A surface that mixes carboxylates with aliphatic side chains poses a chemical problem: a binder has to cover the nonpolar patches without stripping the nearby charges of water and leaving them unpaired. The site here, on a bacterial PIN domain-containing protein, is such a surface, built from helices and adjoining loops. The binder is a nanobody. All structures are computed, and every outcome reflects predicted interface scores rather than measured affinity.

Target sequence: MAKVYIETSIVSYLTARPSNNLIAAAWQKGTADWWETQRKRFSLYISEVVIEEAGRGDESAASRRLAILEDIEILQLDEKSVELSKALIGEGGIPKKALDDALHVAVSAVNRMDFLLTWNCRHIDNAEKKPKIRAIIENHGYHCPEIATPIELMGVYDDD

Starting nanobody: QVQLVESGGGLVQPGRSLRLSCAASGYIFELFTQAWYRQAPGKQRELVASIRSDGSTNYADSVKGRFTISRDNGKNTVYLQMNSLKPEDTAVYYCNVLVERYWGQGTQVTVSS

Predicted starting complex, target first:
């Protein structure tokens, strides 16, 4: 089974209240569709960073996010992951202010995930940044996971 | 693998102070929020204080101005300084990491004349 790392934004869109913003509502729907119809094709993973982020903010919203995570396998953040995250920042793949984003990418690579599933298109799934992120990871001896949104990891079906 | 060990509890008179310590291992301490919870007999466990990796803190209203949470990343230890203790602070105090996922065994604090 292919291994998918679930980045925090996925859990946020799964549990958020319905949005009046058309783009956010579409992403909520796309996330729910992937979760309901596709997730069983994969082995799912999170990390300590996902749990930490999911616990932030409004208590009711955090409780809903943490409930989704209850049965997902946790990748332990180790020194290799921290060092790769520093390289991602220091070599210009991810900005210093986005340490948590660098940690998501690093823990995914160190633990040999096949996919990193995310809606973070600013720092993680950004077409201008991904080539550099991949180069940094591979230069440090790791395999870079395929970074994708839920819509990009739907099963093969032409008519949808 | 995550281990949290609380110490510093005891019996004290109202108005006195205690300092709780929690020694942590099995995770990268400096990256995660550390918290203290408490549970009085017959009540639900409640958050007392938390401290994030950047040092920012949050406190329950009932302890603001009396309790101070701090962390020492060099010793992998989180502290709770409890001043002006009241009988209603009587509880088992638990160290916590990863948002209610990992817990210590707790240390008893009793405030009584």
């Amino acid at each position: 089974m292919a291994k998918v790392y679930i980045e925090t934004s996925i859990v946020s869109y799964l549990t958020a209240r319905p949005s009046n913003n058309l783009i956010a509502a579409a992403w909520q729907k796309g996330t729910a569709d992937w979760w309901e119809t596709q997730r069983k094709r994969f082995s799912l993973y999170i990390s300590e960073v996902v749990i930490e982020e999911a616990g932030r903010g409004d208590e009711s919203a955090a409780s809903r996010r943490l409930a989704i995570l209850e049965d997902i396998e946790i990748l332990q953040l180790d020194e290799k992951s921290v060092e790769l995250s520093k390289a991602l920042i220091g070599e210009g793949g991810i900005p210093k202010k986005a340490l948590d984003d660098a940690l998501h990418v690093a823990v995914s690579a160190v633990n040999r995930m096949d996919f990193l599933l995310t809606w973070n298109c600013r720092h993680i799934d950004n077409a201008e940044k991904k080539p550099k992120i991949r180069a940094i990871i591979e230069n440090h001896g790791y395999h870079c996971p395929e970074i994708a949104t839920p819509i990009e990891l739907m099963g093969v079906y032409d008519d949808d | 693998q995550v281990q949290l060990v609380e110490s510093g509890g005891g019996l004290v008179q109202p108005g006195r102070s205690l300092r709780l310590s929690c020694a942590a291992s099995g995770y990268i301490f400096e990256l995660f929020t550390q918290a203290w919870y408490r549970q009085a007999p017959g009540k639900q466990r409640e958050l007392v204080a938390s401290i994030r990796s950047d040092g920012s803190t949050n406190y329950a209203d009932s302890v603001k101005g009396r309790f101070t949470i701090s962390r020492d990343n060099g010793k992998n230890t989180v502290y709770l300084q409890m001043n002006s203790l009241k009988p209603e602070d009587t509880a088992v105090y638990y160290c916590n990491v990863l948002v209610e996922r990992y817990w210590g065994q707790g240390t008893q604090v009793t405030v009584s004349s």

Numbering runs sequentially along each chain and follows no antibody scheme. In the starting CDR1, I28 rests on target L77 and D78, F32 lies against target E48, E52 and L77, and T33 hydrogen bonds to target E52. In CDR3, L98 meets target E48 and I51, V99 meets target G55 and L66, and R101 lies on target I51 and I74. Each trial modifies the incumbent, the best design so far, and is compared with it.

## Trial 1: L98R

L98R in CDR3 is predicted to weaken binding greatly. The leucine covers target E48 and I51, whereas the arginine variant has no reliable placement on the target. Arginine could in principle pair with that glutamate, but a long, charged side chain probably suits the neighbouring isoleucine poorly.

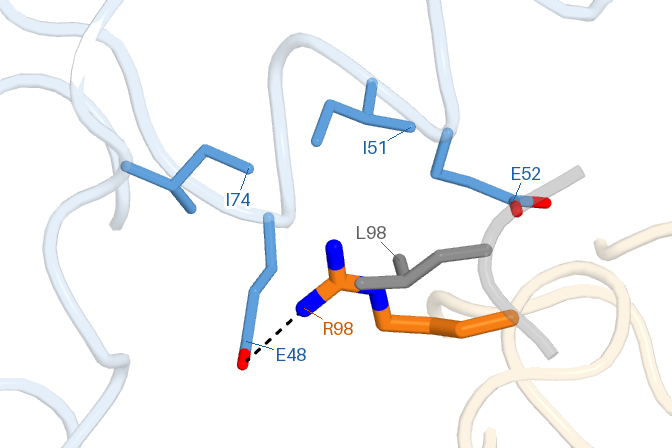
L98R beside target E48, I51, E52 and I74, with the old side chain gray, the new one orange and target residues blue. Only one of the repeated predictions is pictured each time, with dashes for its possible hydrogen bonds; the text counts only contacts that most of the models share.

## Trial 2: L98T

With L98T, the nanobody is far less likely to bind, by the model. No dependable pose emerges. Threonine is shorter, polar and branched next to the backbone, so it may be unable to reproduce leucine's cover of target E48 and I51.

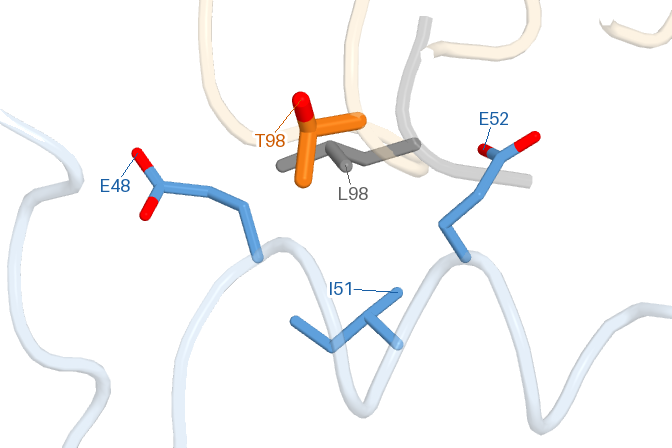
L98T with target E48, I51 and E52.

## Trial 3: F32A+T33E+Y102L

F32A+T33E+Y102L is far inferior by the score, and its position on the target is uncertain. In CDR1, alanine removes the ring that meets target E48, E52 and L77, while glutamate puts a negative charge where threonine hydrogen bonds to target E52. In CDR3, the replaced Y102 only grazes target I74 and Q76. The CDR1 changes look costlier, but their effects are not separated.

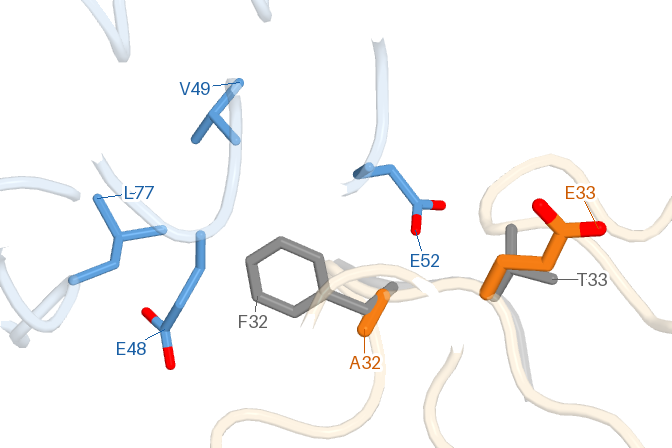
T33E and F32A, with the variant laid onto the earlier design's pose, near target E48, V49, E52 and L77.

## Trial 4: R101M

The CDR3 substitution R101M is predicted to weaken binding. Methionine lies on target I51 and I74 just as arginine does, so the contacts do not explain the loss. One possibility is that a positive charge helps near this acidic surface even without a salt bridge.

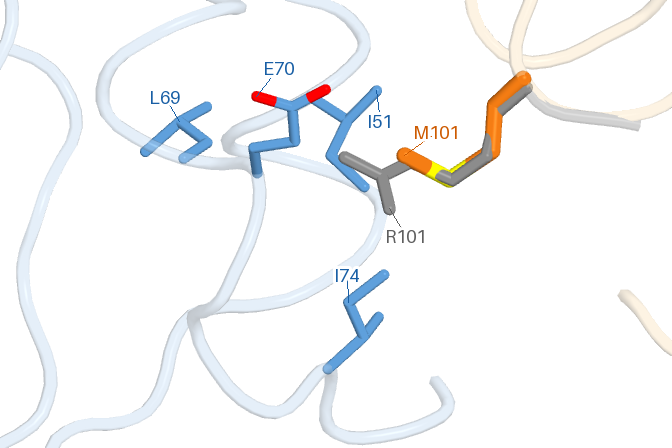
R101M with target I51, L69, E70 and I74.

## Trial 5: G26Y+V99L+R101L

By the score, G26Y+V99L+R101L is inferior to the incumbent. In CDR1, G26 only brushes target Q76, whereas the new tyrosine rests against target E48 and hydrogen bonds to it, as binder Y102 now also does. In CDR3, position 99 trades target G55 and L66 for I51, and position 101 keeps only target I74. Binder L98 gains target E52, and binder I28 loses target D78. The new hydrogen bonds apparently fail to repay the rearrangement, though no single substitution can be blamed.

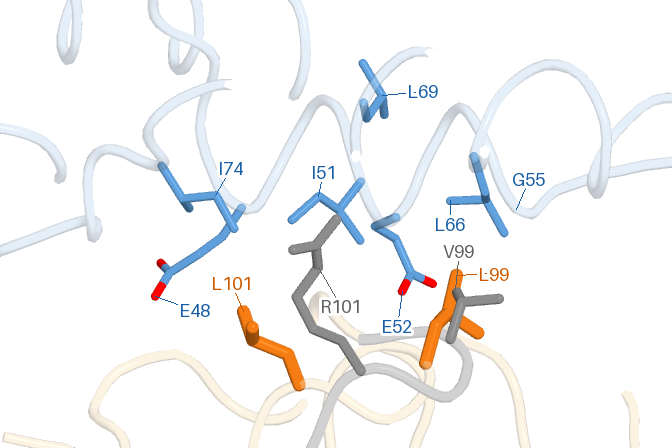
V99L and R101L among target E48, I51, E52, G55, L66, L69 and I74.

## Trial 6: L98S

L98S makes binding less likely, by the model. Serine stays against target E48 and hydrogen bonds to it, but loses target I51, and the nanobody shifts. Binder V2 and Y27 move onto target L77, binder I28 leaves target L77 and D78 for target L99, and binder V99 leaves target G55. All three replacements of L98 suggest that its nonpolar bulk matters. Serine may lose less than the others because it finds an alternative pose.

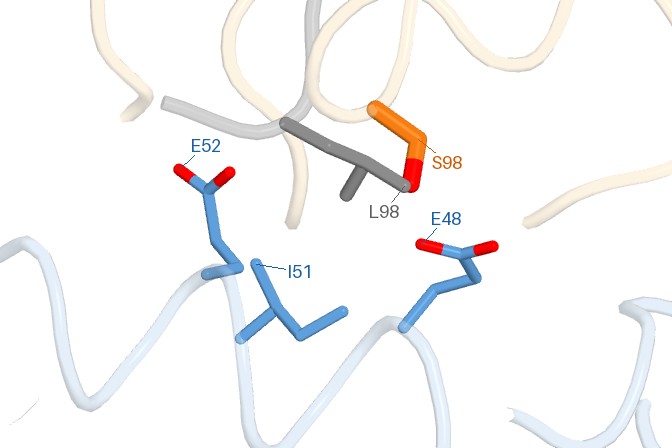
L98S with target E48, I51 and E52.

## Trial 7: R101V

R101V is predicted to weaken binding sharply. The model cannot settle on a bound arrangement. Valine lacks both the charge of arginine and the length that spans target I51 and I74, which may be why it fares worse than methionine.

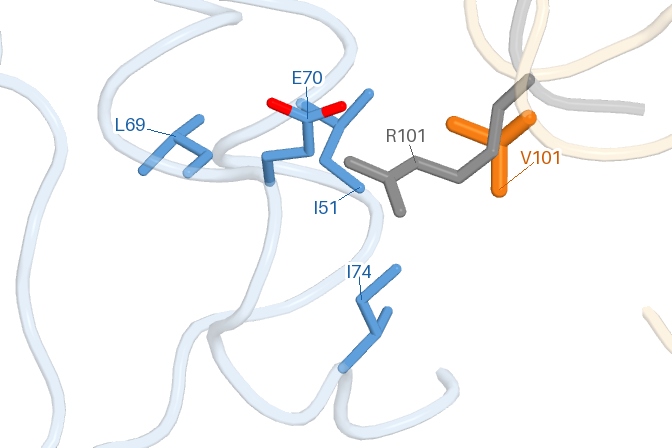
R101V near target I51, L69, E70 and I74.

## Trial 8: T33F

T33F in CDR1 is far inferior by the score. Threonine hydrogen bonds to target E52 through both backbone and side chain, while the variant yields no trustworthy pose. Phenylalanine has no hydroxyl to offer the carboxylate, and its bulk may also disrupt the backbone bond.

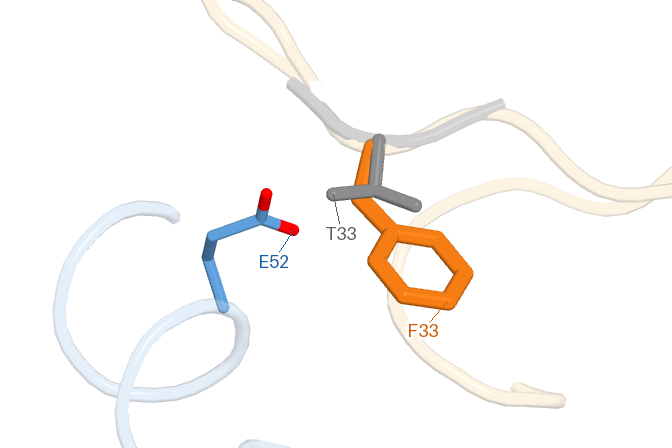
T33F, with the variant laid onto the earlier design's pose, beside target E52.

## Trial 9: E100K

E100K in CDR3 is predicted to strengthen binding, and the variant becomes the incumbent. The glutamate has no lasting contact with the target, and the lysine only brushes target E59. The gain is therefore probably electrostatic: reversing a charge at the edge of the interface replaces repulsion from an acidic surface with attraction.

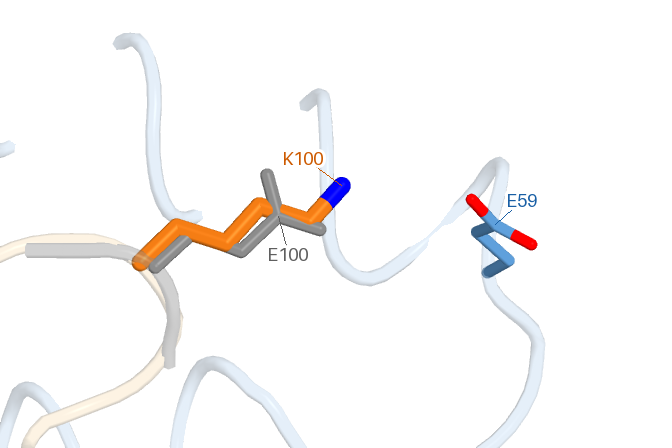
E100K with target E59.

## Trial 10: I28V

I28V leaves predicted binding essentially unchanged. In this incumbent the CDR1 isoleucine rests on target D78. Valine meets target V82 instead, and binder F32 picks up target V49. The exchanges seem to balance, and I28 stays.

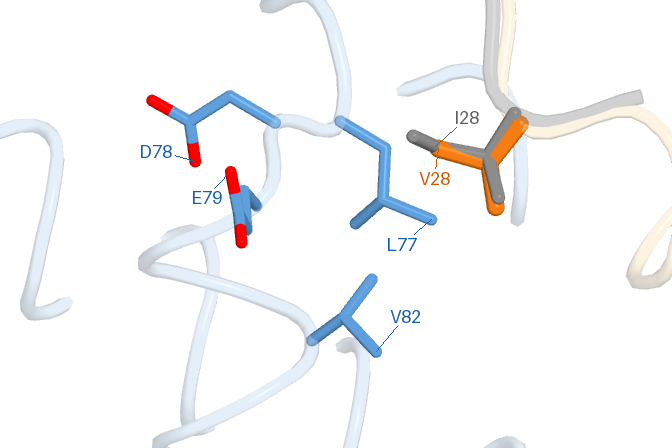
I28V among target L77, D78, E79 and V82.

## Trial 11: F32Y

With F32Y, binding is far less likely, by the model. Phenylalanine sits against target E48, E52 and L77, but the tyrosine variant cannot be placed with confidence. The only addition is a hydroxyl, which suggests that the tip of the ring has little room or no suitable polar partner.

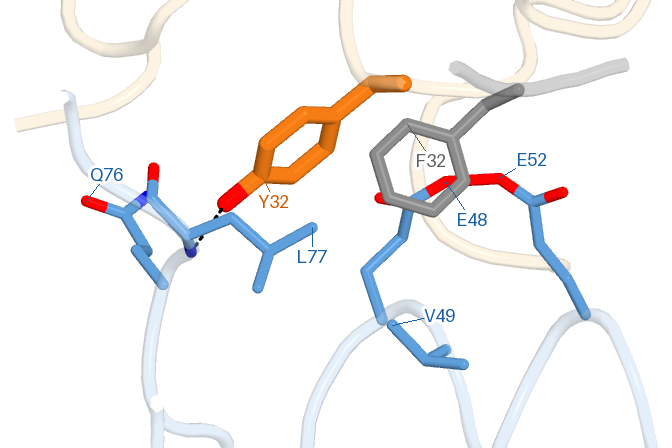
F32Y with target E48, V49, E52, Q76 and L77.

## Trial 12: V99N

V99N is superior by the score and joins E100K in the incumbent. Asparagine keeps this CDR3 position against target G55 and L66 and adds hydrogen bonds to the backbone of target I51 and E52. Glycine leaves the nearby helix backbone accessible, which probably lets a small amide reach it without sacrificing packing.

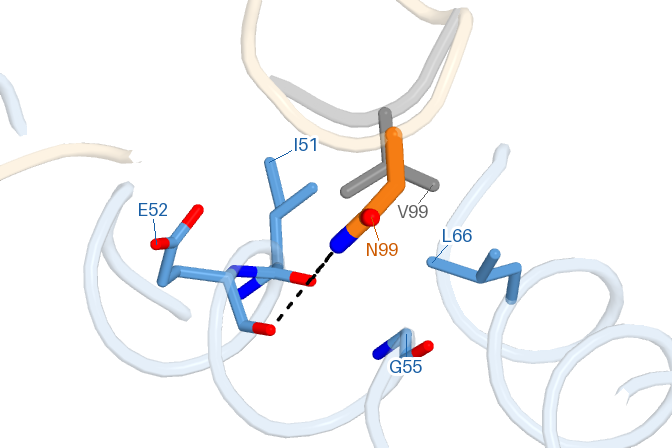
V99N with target I51, E52, G55 and L66.

## Trial 13: F32W

F32W is predicted to weaken binding greatly. Tryptophan retains target E48, E52 and L77 and adds target V49, so the contacts alone do not account for the drop. Together with F32Y, the result suggests a space that fits phenylalanine and accommodates larger rings poorly.

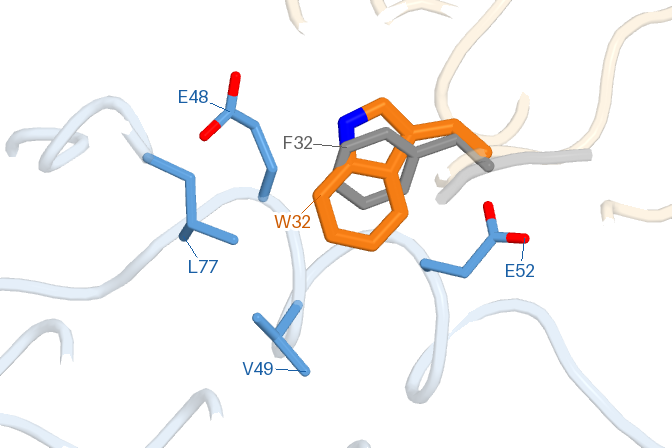
F32W against target E48, V49, E52 and L77.

## Trial 14: R52M

R52M in CDR2 is about level with the incumbent by the score and is not kept. The arginine sits near target R56, another positive charge, while methionine makes no persistent contact. Removing that possible repulsion seems to be worth little by itself.

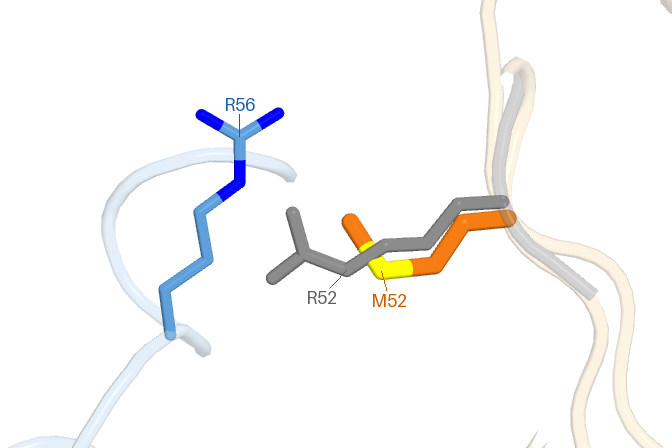
R52M with target R56.

## Trial 15: Y27F+I28V+R101L

Y27F+I28V+R101L is far less likely to bind, by the model. Binder position 27 grazes target E48 with either ring. Position 28 goes from resting on target L77 and D78 to skimming target L77 and V82, and position 101 keeps target I74 but loses I51. A backbone hydrogen bond appears from binder G26 to target Q76. Looser packing in both CDR1 and CDR3 is a plausible cause, although I28V alone is neutral on an earlier incumbent.

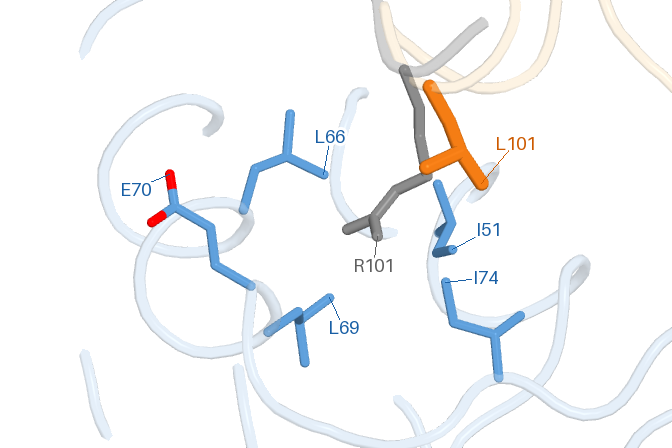
R101L with target I51, L66, L69, E70 and I74.

## Trial 16: S56T

S56T makes no appreciable difference to predicted binding. Neither serine nor threonine at this CDR2 position holds a contact with the target, so the extra methyl group presumably has nothing to act on. The incumbent stands.

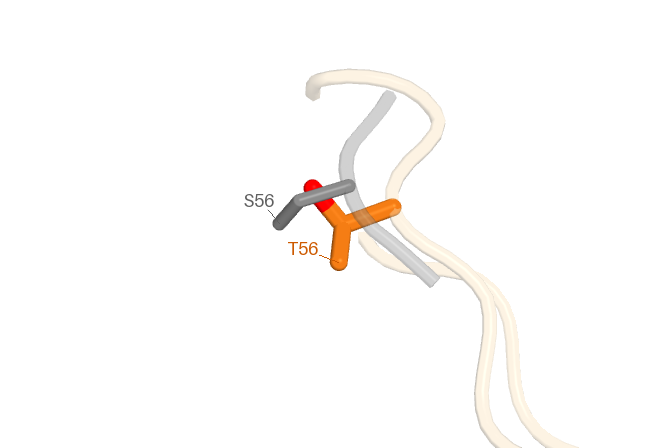
S56T, with no target residue close enough to be drawn.

## Trial 17: R101W

R101W is inferior by the score. Tryptophan keeps target I51, gives up I74 and spreads over target L66, L69 and E70. Broader contact does not make up for the arginine. Every replacement tried here is uncharged, consistent with a preference for a long, positive side chain.

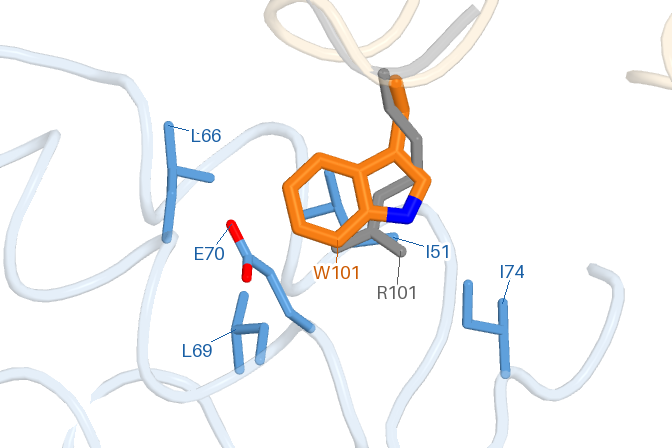
R101W among target I51, L66, L69, E70 and I74.

## Trial 18: L31Y+R52M+S53R

L31Y+R52M+S53R is predicted to strengthen binding, and all three substitutions are carried forward. In CDR1, L31 only skims target L77, V82, L99 and L103, whereas tyrosine settles onto target L77, V82 and L103. In CDR2, S53 has no stable contact, but arginine lies along target L99 and forms a salt bridge with target D100. It also approaches the like charge of target R56, which binder M52 now just brushes. Binder G26 gains a backbone hydrogen bond to target Q76, and binder I28 reaches target E79.

Because R52M alone is neutral, the gain probably involves the tyrosine, the new arginine or both, though methionine might help by easing the crowding of positive charges.

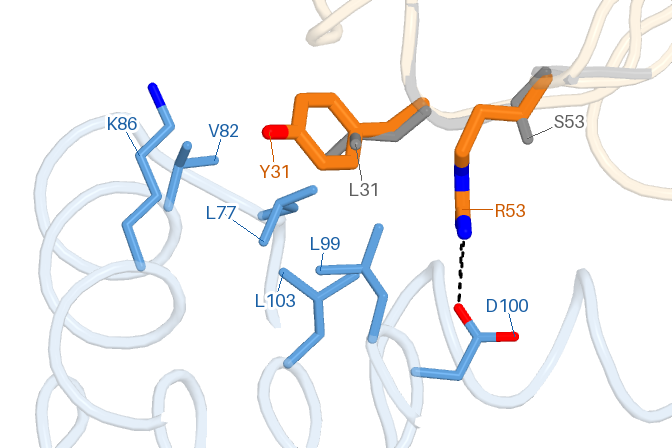
L31Y and S53R with target L77, V82, K86, L99, D100 and L103.

## The resulting design

The best design overall is L31Y+R52M+S53R+V99N+E100K. It is far superior to the start by the score, and its interface is predicted with confidence.

Final nanobody: QVQLVESGGGLVQPGRSLRLSCAASGYIFEYFTQAWYRQAPGKQRELVASIMRDGSTNYADSVKGRFTISRDNGKNTVYLQMNSLKPEDTAVYYCNVLNKRYWGQGTQVTVSS

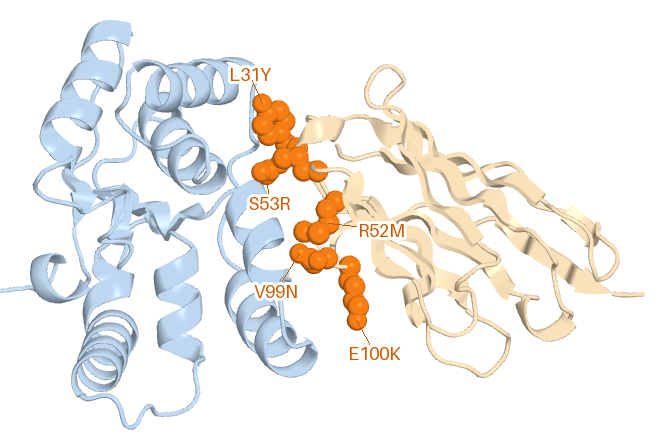
The whole final complex, with the target pale blue, the binder pale orange and the side chains that differ from the start as orange spheres.

## What this target wants

The predictions favor a core of binder F32, T33, L98 and R101 against the target helix bearing E48, I51 and E52 and the nearby I74 and L77. Position 32 needs a plain phenyl ring, 33 a small hydrogen bond donor, 98 the nonpolar shape of leucine, and 101 apparently both length and positive charge.

Around that core, they favor an amide at binder position 99 to reach the helix backbone and lysine over glutamate at 100. Binder I28 covers target L77 to E79, and the G26 backbone engages target Q76. Binder Y31 on the patch of target L77, V82 and L103 and binder R53 beside target D100 are favored as a set with M52.

The predictions argue against larger rings at binder position 32, bulk or probably negative charge at 33, polar or charged residues at 98, and nonpolar replacements at 101. Extra contacts bring no modelled benefit when they come at the expense of this core.